# Nanobody replacements against an archaeal thioredoxin domain-containing protein

The target is a thioredoxin domain-containing protein from Archaea.

Target sequence: MEEARDPDAFRRIVLESPEPAVVMFWATWCPFCRRFKSEFERLRDELRARFVSVFLDDESNPLWEDYAVDVVPTIALFRDGEIIERENGVLGYGIDRAMARAFADRAVRRLSGGIGSQPR

Starting nanobody, numbered sequentially along the chain: QLQLVESGGGLVQPGGSLRLSCAASGFTFSDYTMAWVRQPHGKGLEYIAQIGPSGSRKQYSDSVKGRFTISRDNAKNTLYLQMNSLKPEDTAMYYCAKSDQEGFFGLDYKGQGTQVTVSS

Predicted structure:
Amino acid sequence: MEEARDPDAFRRIVLESPEPAVVMFWATWCPFCRRFKSEFERLRDELRARFVSVFLDDESNPLWEDYAVDVVPTIALFRDGEIIERENGVLGYGIDRAMARAFADRAVRRLSGGIGSQPR
Amino acid sequence: QLQLVESGGGLVQPGGSLRLSCAASGFTFSDYTMAWVRQPHGKGLEYIAQIGPSGSRKQYSDSVKGRFTISRDNAKNTLYLQMNSLKPEDTAMYYCAKSDQEGFFGLDYKGQGTQVTVSS
Repeated sequence: MEEARDPDAFRRIVLESPEPAVVMFWATWCPFCRRFKSEFERLRDELRARFVSVFLDDESNPLWEDYAVDVVPTIALFRDGEIIERENGVLGYGIDRAMARAFADRAVRRLSGGIGSQPR
Repeated sequence: QLQLVESGGGLVQPGGSLRLSCAASGFTFSDYTMAWVRQPHGKGLEYIAQIGPSGSRKQYSDSVKGRFTISRDNAKNTLYLQMNSLKPEDTAMYYCAKSDQEGFFGLDYKGQGTQVTVSS
């Protein structure tokens, strides 16, 4: 599991990635984020993507605003520097198994829908 | 010893406002995520707002977003909840809660809470 702890690392690892990246925006001070972390790691077996933990522990990190992260955890699929699928956490609940499943299903469809190989 | 003491509740008409306070002692207040949770009579706890250690990142449930504002004063070891545009559905016992730094134990809360009743 790759880690991005500041905006420069996020740019190098996620935005400049030649491959799609599944990102978890989270903070260690958020209790619902820790509960979700094991489920995030299980998604790796289902998706052909880099998996990246993006640490937002620094409350001044511009990524909070840059990606409109209102609630942590939030997960997103990045491709070519842009979010193409997203699932926001719910305060008090985080991201549960069903929400993670729905995200994974959408992500599989997006990752398998390349130009000229499948419908868009 | 850890103490969290809520105050500021009361009876208010729909559309009214209240400001809740939570005095904290027995721990380093500025190290922890703090939250407000509420319990309507005969129902389970609802997480309504959460604030990061420095006070600059705030998260709200959909039920209160836009109406309630969480804040903290780390110099006074005090957590606040400004409640505007109150509705009968906001009637509940309100508790402040401290996060666990490890994130696996969830939220702790202490004391009797403070009752908010919204009724015409």

All structures and binding effects here are model predictions, so experiments might show something different.

## Gly52→Pro

With Gly52→Pro in the binder's CDR2 loop, is predicted binding tightened or loosened? Seemingly neither. A flexible residue gives way to a rigid ring, but neither version has a reliable placement on the target. The starting design remains the template, the best design so far, on which each mutant is built.

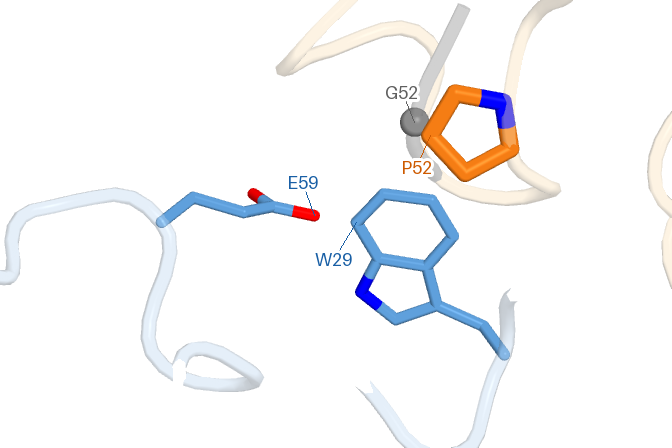
Gly52→Pro is shown with the old residue in gray, the new in orange, and target Trp29 and Glu59 in blue. Dashes in these pictures mark polar contacts in a single prediction; the text counts only contacts that most of the models share.

## Glu102→Arg

In which direction does Glu102→Arg, in the binder's CDR3 loop, move binding? No real shift is predicted. The charge flips from negative to positive, yet the docking stays uncertain, and the template keeps its glutamate.

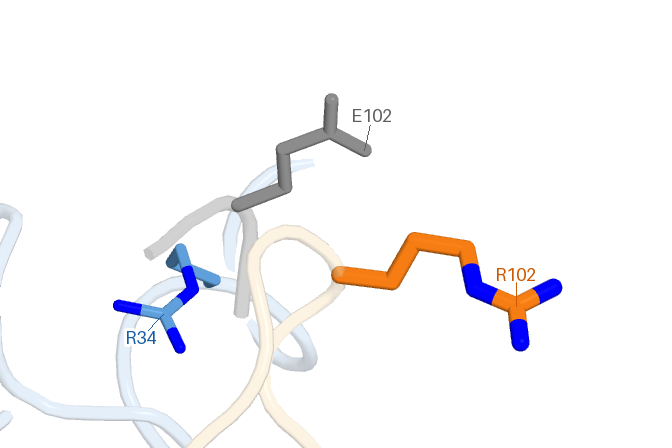
Glu102→Arg appears near target Arg34, with the old binder laid onto the new pose.

## Gln59→Arg

What would you expect from Gln59→Arg, just after the binder's CDR2? Expect weaker binding, likely. The side chain becomes longer and positively charged, but there are no trustworthy contacts to explain the loss. Gln59 stays.

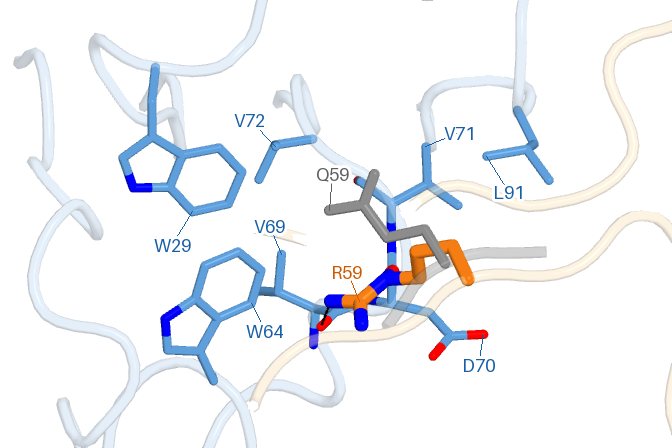
Gln59→Arg is shown among target residues including Trp64, Asp70 and Val71.

## Gly103→Tyr

Is the effect of Gly103→Tyr on computed affinity positive, negative or null? About null. Adding a large aromatic side chain to CDR3 leaves the binder's placement unsettled, and the replacement is set aside.

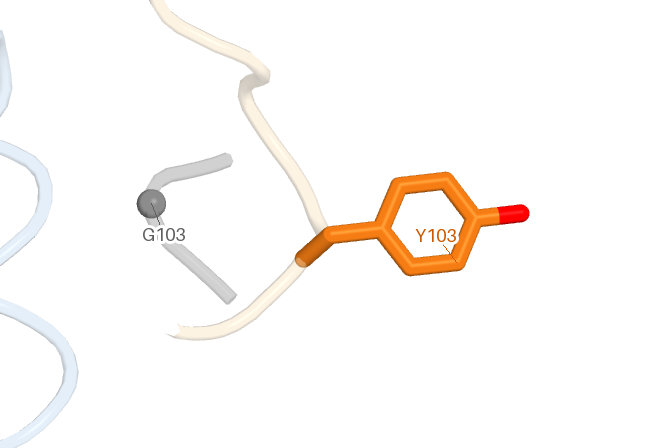
Gly103→Tyr is shown with the old binder overlaid and no target residue close enough to draw.

## Gln59→Tyr

Will Gln59→Tyr let the binder engage the target more strongly? No, less strongly, according to the prediction. Tyrosine and arginine are both larger than glutamine, so bulk may be the trouble, though the complex is too uncertain to confirm it. The template is unchanged.

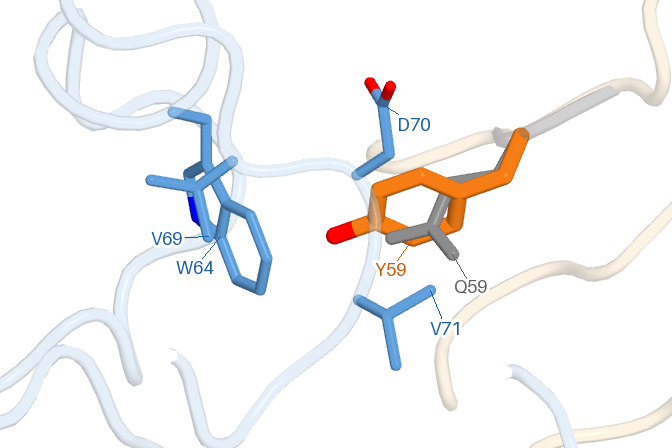
Gln59→Tyr appears with target Trp64, Val69, Asp70 and Val71, with the old binder overlaid.

## Phe104→Trp

Does Phe104→Trp bring stronger binding than the template's? No, predicted binding roughly matches it. This CDR3 position stays aromatic while its ring system grows, and no dependable binding mode emerges. Phe104 is retained.

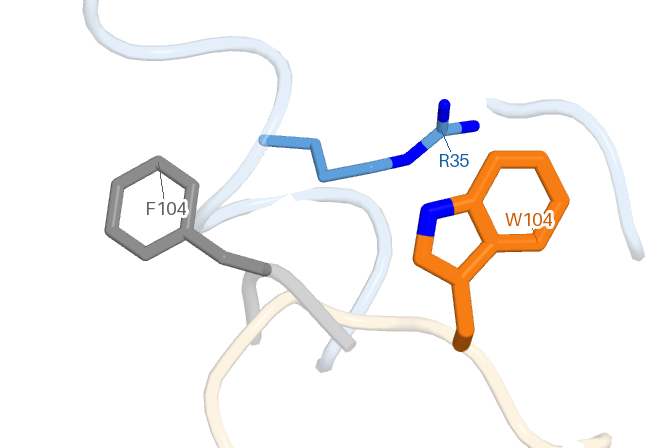
Phe104→Trp is shown near target Arg35, with the old binder superimposed.

## Gln50→Asn

Does Gln50→Asn, just before the binder's CDR2, tighten or loosen binding? It loosens it, by the look of the prediction. The amide survives on a side chain one carbon shorter. Reach may therefore matter, although no reliable contacts support that idea for this mutant. Gln50 stays.

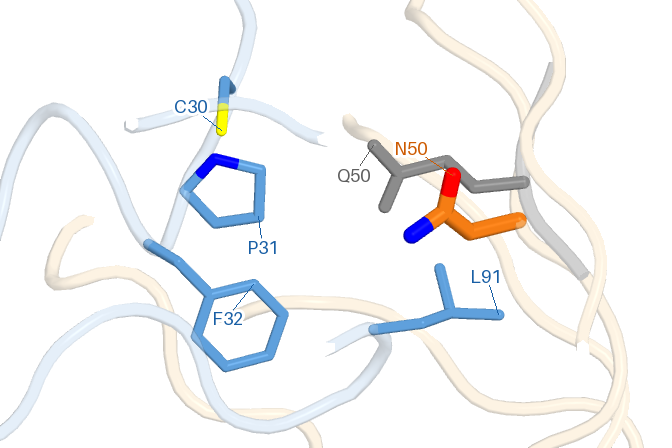
Gln50→Asn appears with target Cys30, Pro31, Phe32 and Leu91.

## Arg57→Ile

For the Arg57→Ile mutant, which way does predicted binding move? Downward. CDR2 trades a long, positive side chain for a branched hydrocarbon. With both complexes uncertain, the loss cannot be traced to a particular contact. The template keeps arginine.

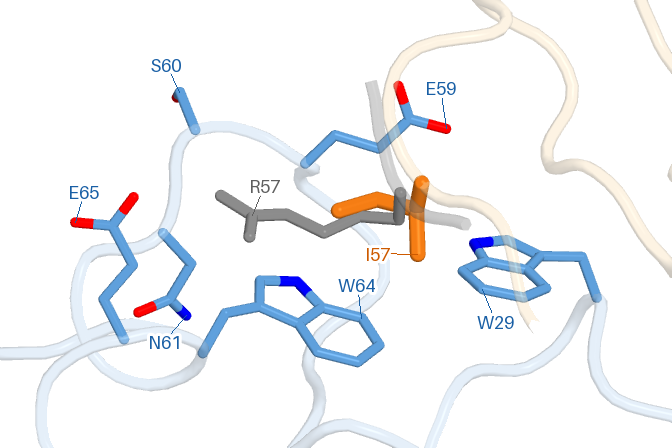
Arg57→Ile is shown with target residues including Glu59, Trp64 and Glu65.

## Arg57→Val

What would you expect if the binder carried Arg57→Val? Expect roughly unchanged binding. Valine removes the charge just as isoleucine does, and the poorly defined docking cannot explain why they fare differently. This replacement is not carried forward.

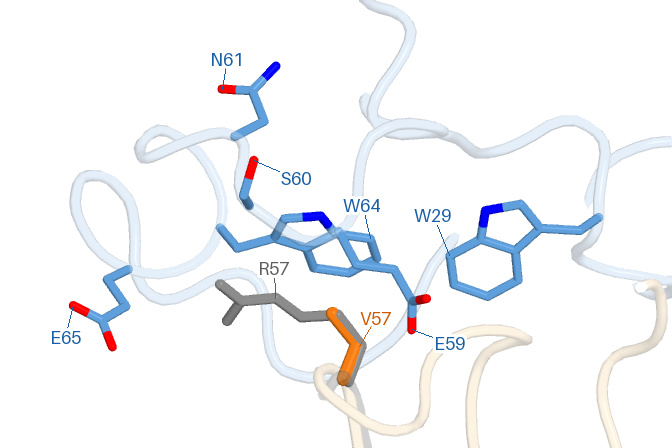
Arg57→Val appears with target residues including Glu59, Trp64 and Glu65.

## Leu107→Lys

Is the predicted effect of Leu107→Lys on affinity positive, negative or null? Negative. A charge replaces a hydrophobic side chain late in CDR3. That might disturb how the loop folds against the nanobody, but no secure structure shows this. Leu107 stays.

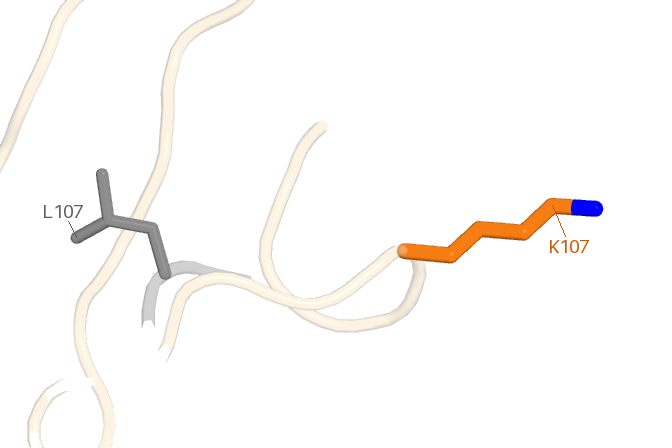
Leu107→Lys is shown with the old binder overlaid and no target residue within drawing range.

## Pro53→His

Will Pro53→His give the binder a stronger hold on the target? No, a weaker one is predicted. Proline restricts the backbone, so removing it may loosen CDR2, though neither design docks clearly enough to tell. The template retains Pro53.

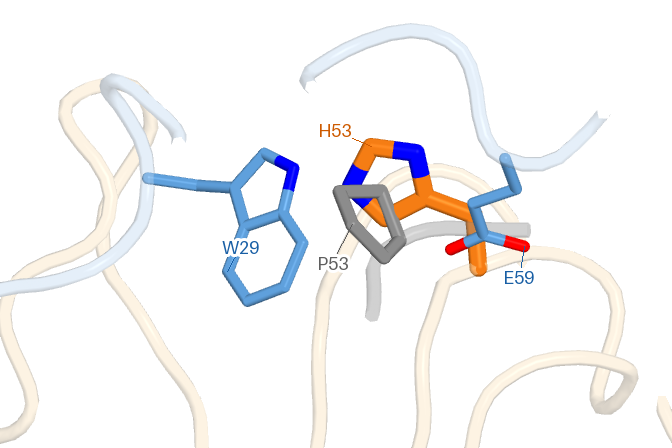
Pro53→His appears beside target Trp29 and Glu59.

## Gly52→Ser

Does Gly52→Ser bring about stronger binding than the template's? Yes, stronger binding is predicted. Where the glycine version has no settled placement, this mutant docks with confidence. Ser52 rests against target Trp29 and Glu59 and forms a hydrogen bond to that glutamate.

A small hydroxyl-bearing side chain suits a carboxylate next to a bulky ring. Neither glycine nor proline offers such a side-chain donor, which plausibly explains why serine helps. This mutant becomes the template.

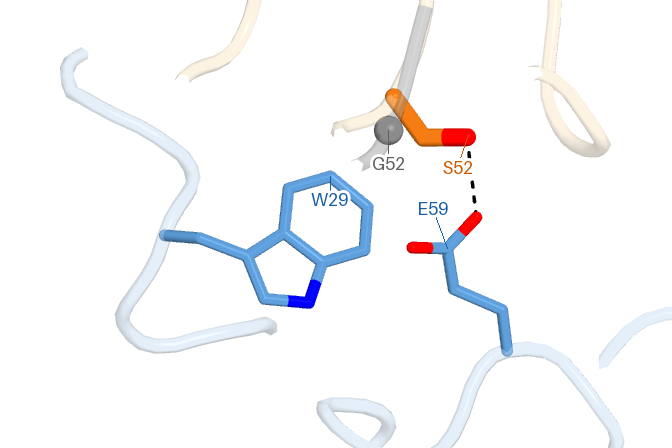
Gly52→Ser is shown beside target Trp29 and Glu59.

## Ser56→Leu

With Ser56→Leu in CDR2, is modelled binding tightened or loosened? Tightened, by the look of it. Ser56 makes a hydrogen bond to target Glu59. Leu56 bonds to the same residue through backbone and also lies against it.

Glutamate has a short hydrocarbon stem beneath its charge, so leucine probably adds nonpolar contact while a polar link remains. The template now carries Ser52 and Leu56.

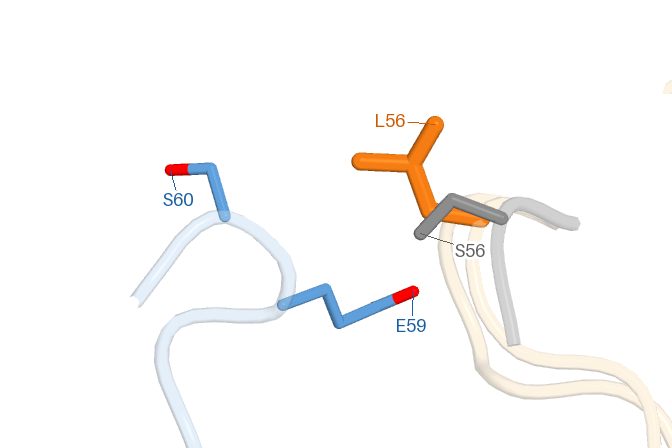
Ser56→Leu appears with target Glu59 and Ser60.

## Arg57→Lys

In which direction does Arg57→Lys move binding? Downward, in the prediction. The binder's Arg57 forms a salt bridge with target Glu65, donates a hydrogen bond to the backbone of target Glu59, and leans on target Glu59 and Trp64. Lysine keeps the packing but loses both polar links. Binder Thr33 also stops touching target Pro31.

Positive charge alone seems insufficient in this docked arrangement. Arginine's longer reach and forked end probably let it serve two partners at once. Arg57 stays.

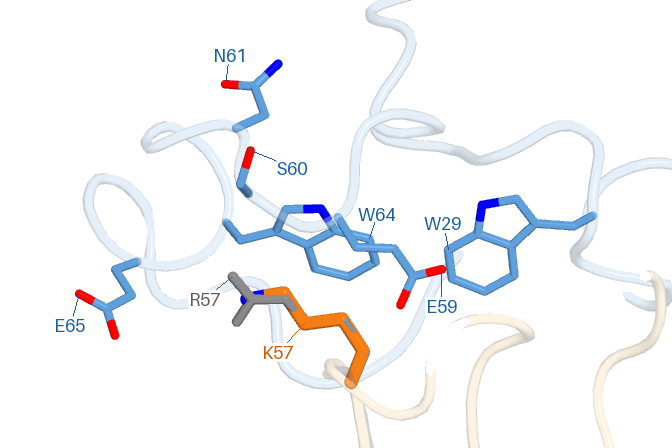
Arg57→Lys is shown among target residues including Glu59, Trp64 and Glu65.

## Thr33→Leu

What would you expect from Thr33→Leu in the binder's CDR1 loop? Expect much stronger binding, probably. Thr33 hydrogen-bonds to the backbone of target Trp29 and touches target Pro31. Leu33 gives up both contacts and settles against Trp29 itself. Elsewhere, binder Gln59 loses its contact with target Val71.

Leucine is well suited to covering tryptophan's broad, largely nonpolar surface. That burial may outweigh the lost interactions, although the contacts alone do not explain so large a gain. Leu33 joins Ser52 and Leu56 in the template.

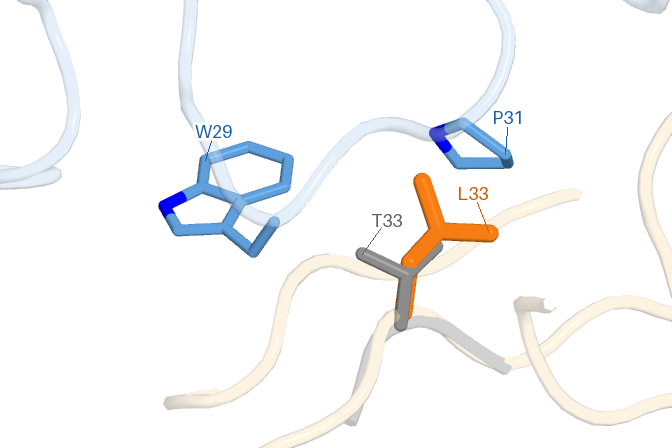
Thr33→Leu appears beside target Trp29 and Pro31.

## Pro53→Ser

Is the effect of Pro53→Ser on computed affinity positive, negative or null? Strongly negative. In the template, Pro53 sits against target Trp29, whereas with serine the whole binder loses its reliable placement.

Proline likely supplies both a nonpolar ring for the tryptophan and a stiff turn that positions its CDR2 neighbors. The earlier loss with histidine fits this reading. Pro53 is kept.

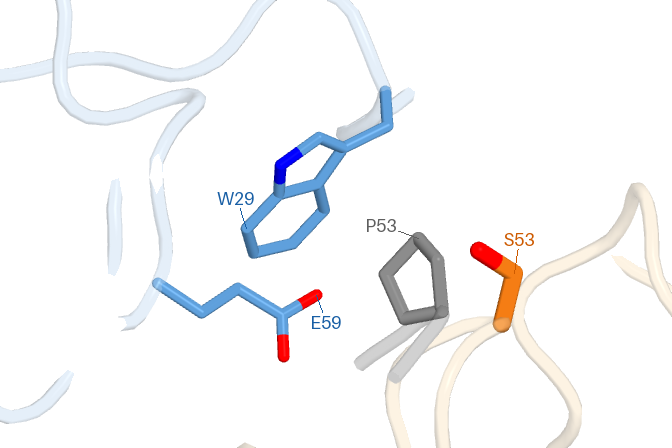
Pro53→Ser is shown with target Trp29 and Glu59.

## Arg57→Ser

Will Arg57→Ser let the binder engage the target more strongly? No, far less strongly, by prediction. Serine touches target Trp29 and Glu59, but lacks arginine's salt bridge to Glu65, its contact with Trp64 and its hydrogen bond to the Glu59 backbone.

The losses spread along the binder's loop. Ser52 no longer rests on target Glu59, and Ser54 and Leu56 lose their backbone hydrogen bonds to it. Arginine thus appears to anchor CDR2 once the loop is docked. Valine may have been tolerated because the starting design has no settled arrangement to lose. The template keeps Arg57.

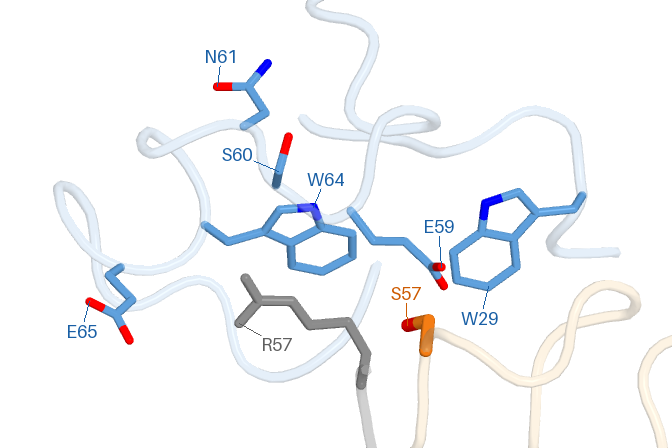
Arg57→Ser appears with target residues including Trp29, Glu59, Trp64 and Glu65.

## Gln101→Asp

Does Gln101→Asp in CDR3 bring stronger binding than the template's? No, predicted binding is about the same. Gln101 only grazes target Arg34, while Asp101 forms a salt bridge with it. Meanwhile, binder Gln59 loses its hydrogen bond to the backbone of target Asp70.

The gain and loss may cancel, or the new charge pair may barely repay the cost of shedding water. Gln101 stays.

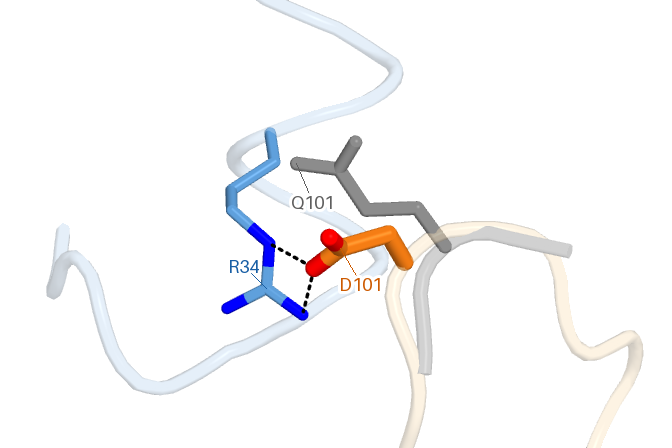
Gln101→Asp is shown beside target Arg34.

## The resulting design and what the target wants

The best design overall combines Thr33→Leu, Gly52→Ser and Ser56→Leu. It has a confidently modelled interface and is predicted to bind far better than the starting nanobody.

Final sequence: QLQLVESGGGLVQPGGSLRLSCAASGFTFSDYLMAWVRQPHGKGLEYIAQISPSGLRKQYSDSVKGRFTISRDNAKNTLYLQMNSLKPEDTAMYYCAKSDQEGFFGLDYKGQGTQVTVSS

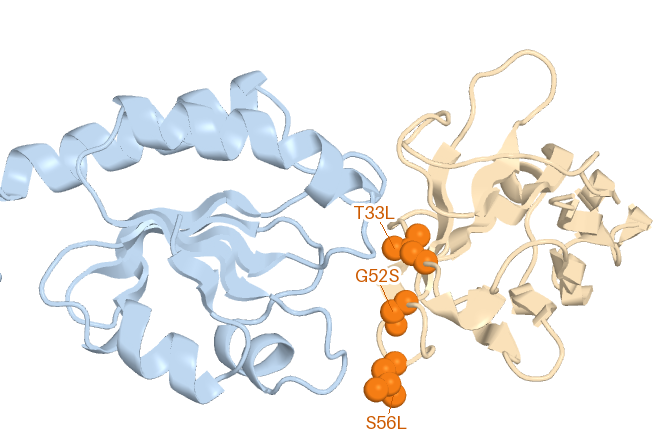
The whole complex shows the target in pale blue and the binder in pale orange, with Thr33→Leu, Gly52→Ser and Ser56→Leu as orange spheres.

The predictions favor a binder built around target Trp29 and Glu59. The tryptophan suits nonpolar neighbors, supplied by binder Leu33 and the rigid Pro53. The glutamate suits hydrogen-bond donors, supplied by binder Ser52 and Ser54 and the backbone at Leu56, whose side chain adds packing. Binder position 57 does best as arginine, which links target Glu59, Trp64 and Glu65.

Around this core, binder Tyr47 meets target Phe32, Leu91 and Gly92, and binder Ser99 meets target Pro31, though neither position is varied here. Binder Gln50 touches target Leu91, and binder Gln59 bonds to the backbone of target Asp70. Glutamine fares better than the alternatives tried at both.

Above all, the predictions argue against giving up the binder's Pro53 or Arg57 in the docked loop, where even lysine is a poor substitute for arginine. They also disfavor asparagine at 50, bulkier residues at 59 and lysine at 107. The changes in charge or aromatic size tried at binder positions 101 to 104 bring no predicted gain, even when a new salt bridge forms.